# Designing an antibody against a Schlafen AlbA-2 domain

The target is a bacterial protein containing a Schlafen AlbA-2 domain, and the binder is an antibody Fv. The site spans the target's N-terminal helix, the loop after it and neighbouring loops. Every structure and binding verdict here comes from computation, and none from measurement.

Target: MTPELVRELIARGEALTLEFKGEERRQLSENDLVETVVCMANRPTQEMGYVLIGVEDDGRVTGARPRDAGGIDPLRIQALIANRTRPSLSCRVWVVELEGKPVLVIEVPRSCKDLCVRVRV

Starting design: VH: EVQLVESGGGLVQPGKSLKLSCEASGFHFILYEMHWVRQAPGRGLESVAYISQDSSTIKYADAVKGRFTVSRDNAKNLLFLQMNILKSEDTAMYYCARSWDGLFYWGQGTMVTVSS VL: DIQMTQSPSSLPASLGDRVTINCQASQDIRSLLNWYQQKPGKAPKLLIYYASNLADGVPSRFSGSGSGRDSSFTISSLESEDIGSYYCQQSYDLLYTFGPGTKLEIK

Modelled complex:
């Protein structure tokens, strides 16, 4: 996932397969992050879904907030999602720099025919 | 500017093979699922094949299963359709299409004629 | 595969007429139903997506509605440039299948 690919995603805007989550005001909680991914996994279309954290509803890039020792570890986010979903979701995760700001990109597998649910903590 | 340009159509005899190509430009090909759709002369549109972005999911219409193979080369922005054991009923205009959210953007088509 | 049907198969109409084309799916497809226009010798063009949304650059005389298994497409006042074939397409489940088409002709 490159900055050019992420710019194309943002330019398309929110859709059935594309969700923006802004962190300008505050960081998304772990529960809210997992719930956002679960909603994307349960989308009606079978095409690949994307969640962009650090992009506001209007498409402005404001940046994802640090989560892991002053940064963002995509492998830790991937593991969080996999451990907190049933059936377990194996998502690909990137951190991509746009306009000097990190954007957390989560590629969410096609809709399951069976609903995916969040595991209670 | 988004473009999809099909090539490789032509006249072939029944039982022979033909390989179609579709060259994509003006967009990031790797982000899109791709389809082949055909239209026999004077007839309607029929989905033939589907391939996901990383080729991990592939689907075919029953009429072409076992005879046609779809593939893609993301480094070269190419979609392919290998058509084996061609039959007269495979005669059609073949369109390549990209999809996003289930919405198609179509190429111009390439004509395949299967005749003795 | 989800089977799609479409009526009428041929539709002669006069300029200025209100034209309606119906589409039915073999199962519930929610609102994931799109409409394409095809001019002779050309590739199809998207007109309506998700049952009722007008694609960019498409005139407001075109509209669509429906959900579940039944959808319809309407041209409020037929213009000469609207001649062609019209196809519904479900985008609920792969392969995305099409209706058999409606040929719209000017009387």
């Amino acid at each position: 996932m490159t900055p050019e690919l992420v710019r194309e995603l943002i330019a398309r805007g929110e859709a059935l397969t594309l969700e923006f989550k802004g962190e300008e005001r505050r960081q998304l909680s772990e529960n809210d992050l997992v719930e956002t991914v679960v909603c994307m996994a349960n989308r009606p279309t079978q095409e690949m879904g994307y969640v962009l954290i650090g992009v506001e509803d209007d498409g402005r890039v404001t940046g994802a907030r640090p989560r892991d020792a002053g940064g963002i570890d995509p492998l830790r986010i991937q593991a969080l999602i996999a451990n907190r979903t049933r059936p377990s979701l194996s998502c690909r995760v990137w951190v991509v720099e746009l306009e000097g700001k990190p954007v957390l990109v989560i590629e969410v597998p096609r809709s399951c025919k069976d609903l995916c649910v969040r595991v209670r903590v | 500017e988004v473009q999809l340009v099909e090539s490789g159509g032509g006249l072939v005899q029944p039982g022979k093979s033909l390989k179609l190509s579709c060259e994509a430009s003006g967009f990031h090909f790797i982000l899109y699922e791709m389809h082949w759709v055909r239209q026999a002369p004077g007839r309607g549109l029929e989905s033939v094949a589907y391939i996901s972005q990383d080729s991990s999911t592939i689907k075919y219409a029953d009429a072409v299963k076992g005879r046609f193979t779809v593939s893609r080369d993301n480094a070269k922005n190419l979609l392919f359709l290998q058509m084996n054991i061609l039959k007269s009923e495979d005669t059609a205009m073949y369109y390549c299409a990209r999809s996003w959210d289930g919405l198609f953007y179509w190429g111009q088509g390439t004509m395949v004629t299967v005749s003795s | 595969d989800i089977q799609m049907t479409q009526s009428p198969s041929s539709l002669p109409a006069s300029l200025g007429d209100r034209v309606t084309i119906n589409c039915q799916a073999s199962q519930d497809i929610r609102s994931l139903l799109n409409w394409y226009q095809q001019k002779p010798g050309k590739a199809p063009k998207l007109l309506i997506y998700y049952a009722s949304n007008l694609a960019d650059g498409v005139p407001s005389r075109f509209s669509g509605s429906g959900s579940g298994r039944d959808s319809s497409f309407t041209i409020s006042s037929l213009e000469s440039e609207d001649i062609g074939s019209y196809y519904c397409q479900q985008s609920y489940d792969l392969l995305y299948t099409f209706g058999p088409g409606t040929k719209l002709e000017i009387k």

Binder residues are marked VH or VL and numbered sequentially along each chain; unmarked residues belong to the target. Each mutant is built on the incumbent, the best design so far, and compared with it.

1. The first mutant is VL L94Q, and its predicted binding is weaker than the starting design's. The leucine rests against Q46, whereas the glutamine version cannot be placed reliably on the target. A flexible polar side chain may be a poor substitute for that nonpolar contact. The change is dropped.

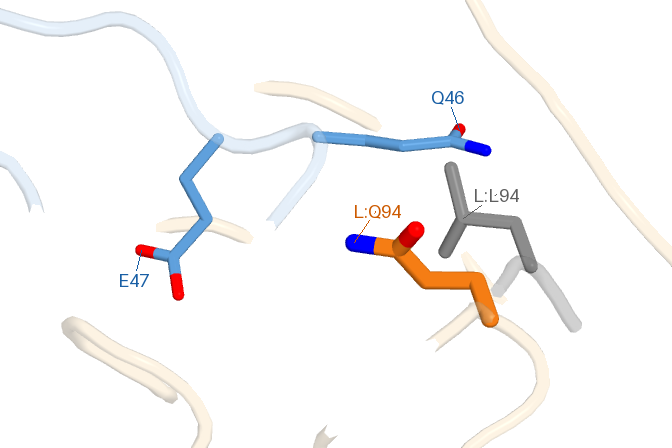
VL L94Q near Q46 and E47, with the old side chain gray, the new one orange and target residues blue. The close-ups each come from a single predicted structure, whose polar contacts are dashed; the text follows the consensus of the predictions, so the two can differ.

2. I'd call VH L103F a predicted winner. Neither leucine nor phenylalanine at this CDR-H3 position keeps a steady contact with the target, so the contacts don't explain the gain. The larger ring might support the loop from within the antibody. This mutant becomes the incumbent.

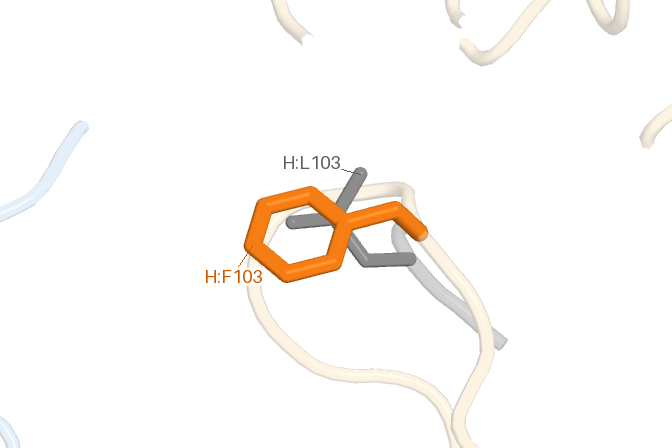
VH L103F, with no target residue close enough to draw.

3. Modelled with the target, VH I30T appears to be a far weaker binder. The CDR-H1 isoleucine lies against L5 on the helix, which the smaller, more polar threonine only grazes. Elsewhere, R110 loses a salt bridge with VH E33 and a hydrogen bond with VH Y50. L5 probably needs a hydrophobic partner, and the isoleucine stays.

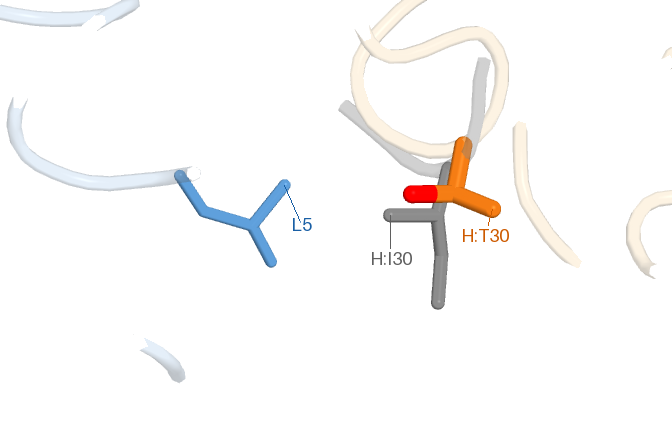
VH I30T beside L5.

4. With VH T57D, the antibody is expected to bind less tightly. The CDR-H2 threonine just brushes R110, and aspartate, despite its complementary charge, finds no lasting partner on the target. A hydrogen bond from VL Y96 to E47 also disappears. Placing an acid near an arginine does not guarantee a salt bridge. The incumbent stands.

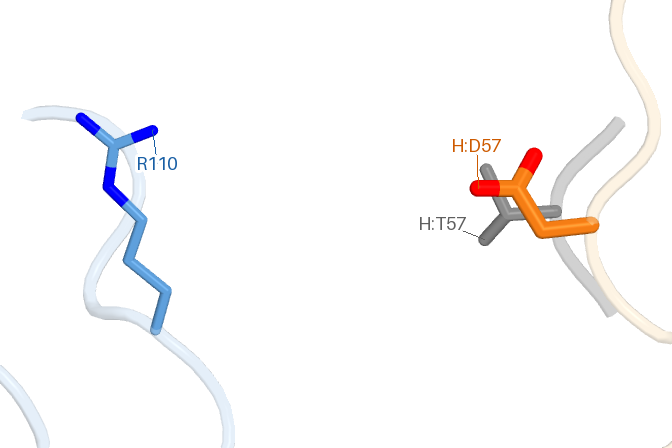
VH T57D near R110.

5. With VH D54N, VH S99P and VL L94A together, the predicted hold on the target is far weaker. In the incumbent, VH S99 hydrogen-bonds to E47, VL L94 bonds to Q46 through its backbone, and VH D54 has no stable contact. The mutant has no dependable binding pose. Proline removes a hydroxyl and could distort CDR-H3, but its effect isn't isolated. All three changes are discarded.

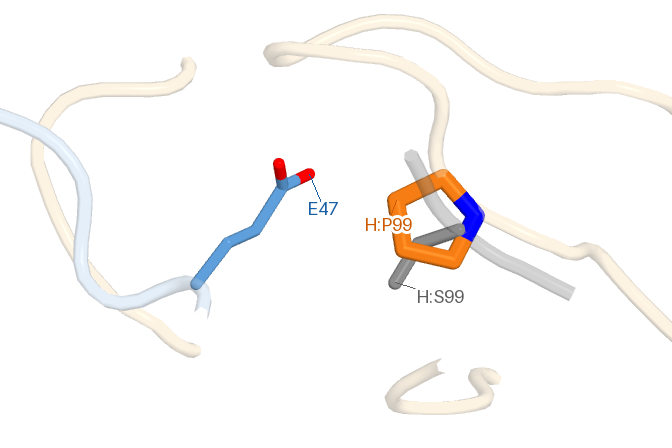
VH S99P beside E47.

6. Pairing VH H28Y with VH Y50Q is expected to weaken binding greatly. Tyrosine at VH 28 still covers E4, L5 and E8, but the hydrogen bonds to E8 are gone. Glutamine at VH 50 hardly reaches R110, which the original tyrosine hydrogen-bonds. Added packing between VL L94 and Q46 apparently cannot offset these polar losses, and neither change is kept.

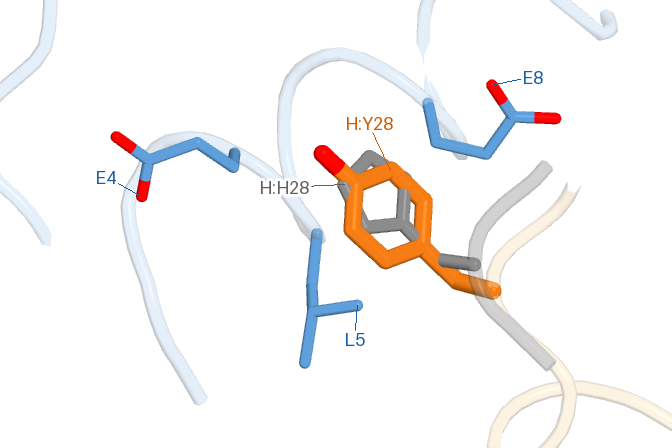
VH H28Y against E4, L5 and E8.

7. Next is VL Y50W, whose computed binding is weaker than the incumbent's. Either ring at this CDR-L2 position sits against L16. With tryptophan, however, VH D101 leaves A15, and R110 loses its bonds to VH E33 and VH Y50. The bulkier ring may nudge the antibody out of alignment. Tyrosine stays.

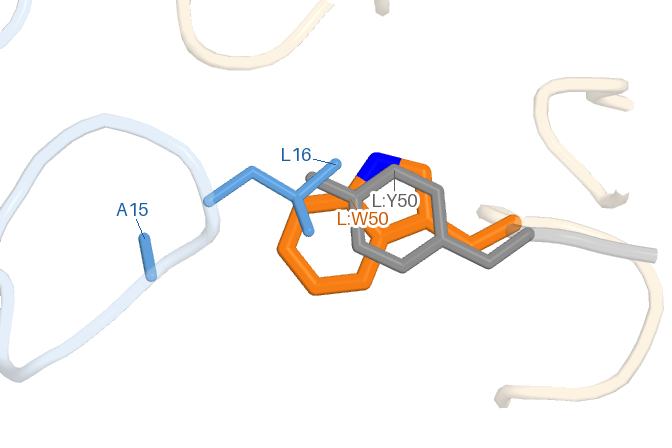
VL Y50W beside A15 and L16.

8. I'd call VH I30D with VL Y50D a predicted loser by a wide margin. The original side chains cover L5 and L16 respectively, and the mutant yields no convincing complex. Burying charges against leucines is a likely cost, though the two changes can't be judged separately. Both are dropped.

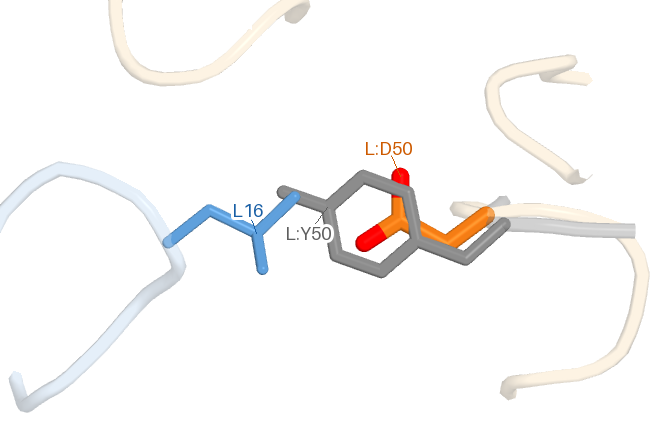
VL Y50D beside L16.

9. The mutant combining VH F27K, VH W100M and VL L32I looks far weaker when modelled. Beforehand, VH F27 skims E8, VH W100 presses against R12 and A15, and VL L32 meets P44 and T45. Afterwards, the antibody's placement is uncertain. Losing tryptophan's broad face, well suited to lying against arginine, is one plausible cause among three. The incumbent is unchanged.

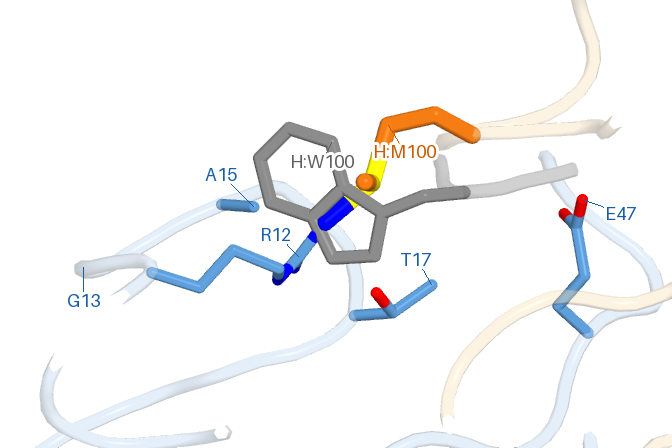
VH W100M among R12, G13, A15, T17 and E47.

10. With VL Y92T and VL D93N, the antibody is expected to bind more tightly. In CDR-L3, the tyrosine's contacts with K113 give way to threonine's light touches on P44, T45, Q46 and R110. Asparagine only brushes Q46, which aspartate hydrogen-bonds. VH E33 gains a hydrogen bond to the M48 backbone and VL L94 settles against Q46, while R110 loses its bonds to VH E33 and VH Y50. This mixed exchange doesn't clearly explain the result. The double mutant becomes the incumbent.

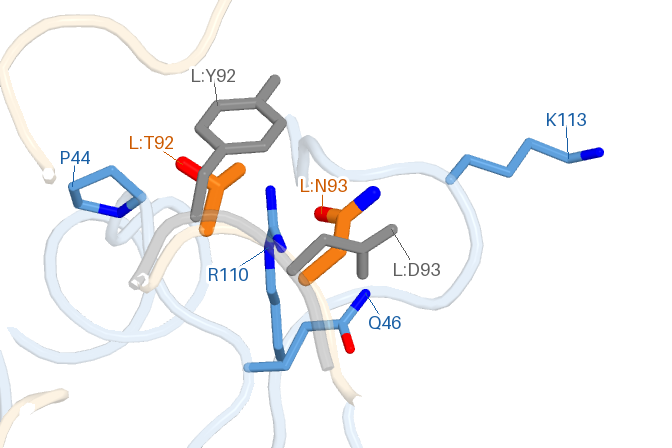
VL Y92T and VL D93N near P44, Q46, R110 and K113.

11. In the mutant carrying VH L31I and VH S99T, the computed grip is far weaker. The leucine nestles among L5, E8 and L9, and the serine hydrogen-bonds to E47; with both replaced, no trustworthy pose emerges. Each change looks conservative but puts a branch next to the backbone, which a snug site may not accommodate. Neither is carried forward.

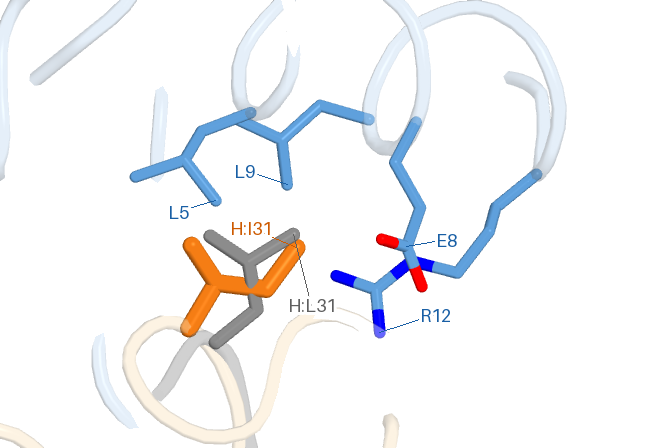
VH L31I near L5, E8, L9 and R12.

12. Together, VH W100Q, VL R30A and VL S91L are expected to weaken binding sharply. In the incumbent, the tryptophan contacts L9 and R12, the arginine leans on P44, and the serine grazes T45. The mutant cannot be positioned with confidence. Shrinking two large side chains may remove useful packing, or leucine may crowd T45. All three changes are discarded.

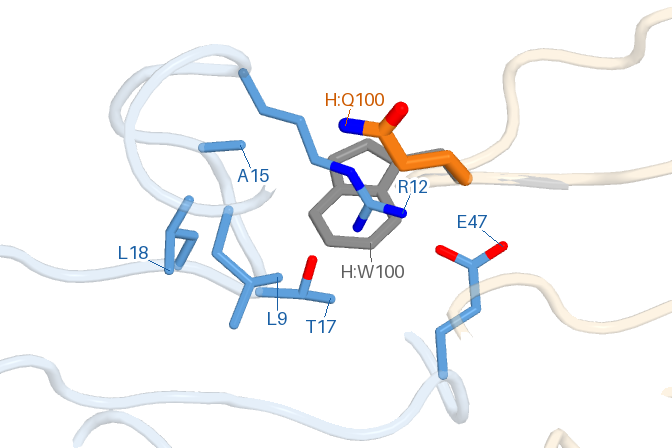
VH W100Q among L9, R12, A15, T17, L18 and E47.

13. Here the changes are VL L32I, VL S91T and VL L94P, and predicted binding is stronger than the incumbent's. Isoleucine keeps the packing against P44 and T45, threonine touches T45 as lightly as serine does, and proline retains only a faint contact with Q46. The gains appear on the other chain: the VH L31 backbone bonds to R12, VH Q53 bonds to E47, and VH W100 reaches A15. Meanwhile, VH S99 and VH G102 release E47, and VH E33 releases M48. The changes may jointly reseat the antibody, and all three are kept.

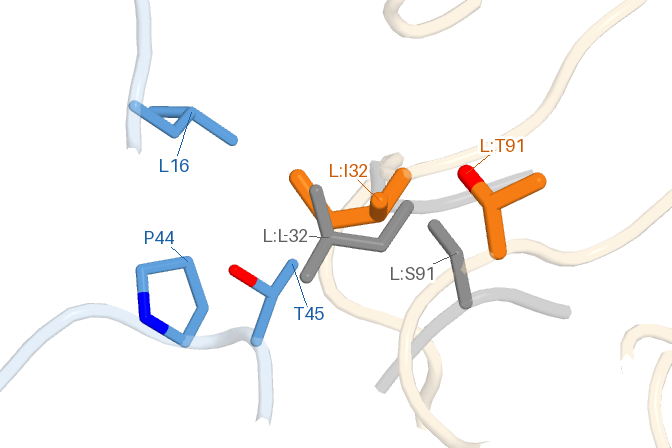
VL L32I and VL S91T near L16, P44 and T45.

14. I'd call VH D101L with VL I32L a heavy predicted loss. The aspartate fits against A15, L16 and T17, hydrogen-bonds to the L16 backbone and uses its own backbone to bond to E47. The isoleucine meets P44 and T45. No reliable complex is found for the mutant. Leucine's side chain cannot hydrogen-bond, and the VL change merely restores an earlier residue, so VH D101L is the likelier cause, though it is untested alone. The incumbent stays.

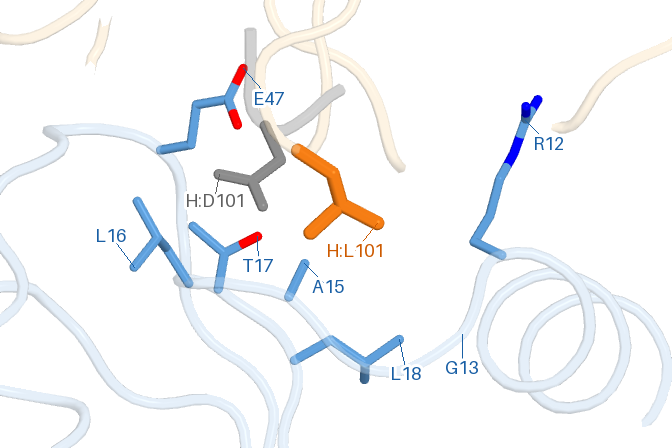
VH D101L near A15, L16, T17 and E47.

The best design is mutant 13, predicted to bind far better than the start. It carries VH L103F together with VL L32I, VL S91T, VL Y92T, VL D93N and VL L94P.

Final design: VH: EVQLVESGGGLVQPGKSLKLSCEASGFHFILYEMHWVRQAPGRGLESVAYISQDSSTIKYADAVKGRFTVSRDNAKNLLFLQMNILKSEDTAMYYCARSWDGFFYWGQGTMVTVSS VL: DIQMTQSPSSLPASLGDRVTINCQASQDIRSILNWYQQKPGKAPKLLIYYASNLADGVPSRFSGSGSGRDSSFTISSLESEDIGSYYCQQTTNPLYTFGPGTKLEIK

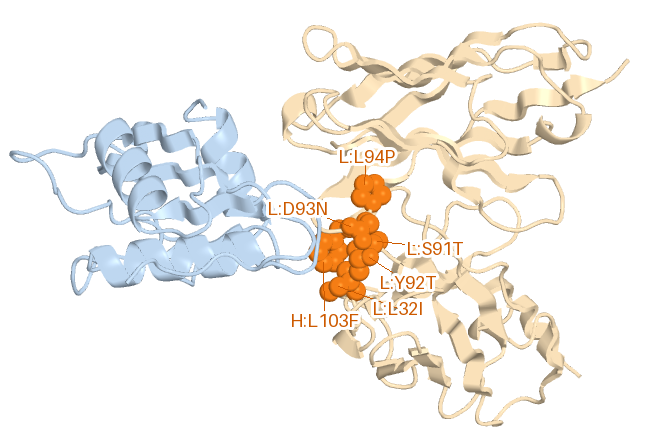
The final complex, with the target pale blue, the binder pale orange and side chains that differ from the start as orange spheres.

Along the target's helix, the predictions favor hydrophobic VH I30 and VH L31 over the L5 and L9 patch, flanked by VH H28 and VH Y32 hydrogen-bonding to E8. From R12 to L18, they favor the broad ring of VH W100, the small, polar VH D101, and tyrosine over tryptophan at VL 50. The loop from P44 to E47 takes an aliphatic side chain at VL 32, a compact, uncharged CDR-L3 in which VL T92 and VL N93 end up hydrogen-bonded to Q46, and a polar partner for E47 in VH Q53. Away from direct contact, phenylalanine is preferred to leucine at VH 103.

The predictions argue against polar or charged replacements facing L5 and L16, glutamine at VL 94 and aspartate at VH 57. Replacing VH H28, VH L31 or any of VH 99 to 101 also looks risky, although that evidence comes entirely from combined changes.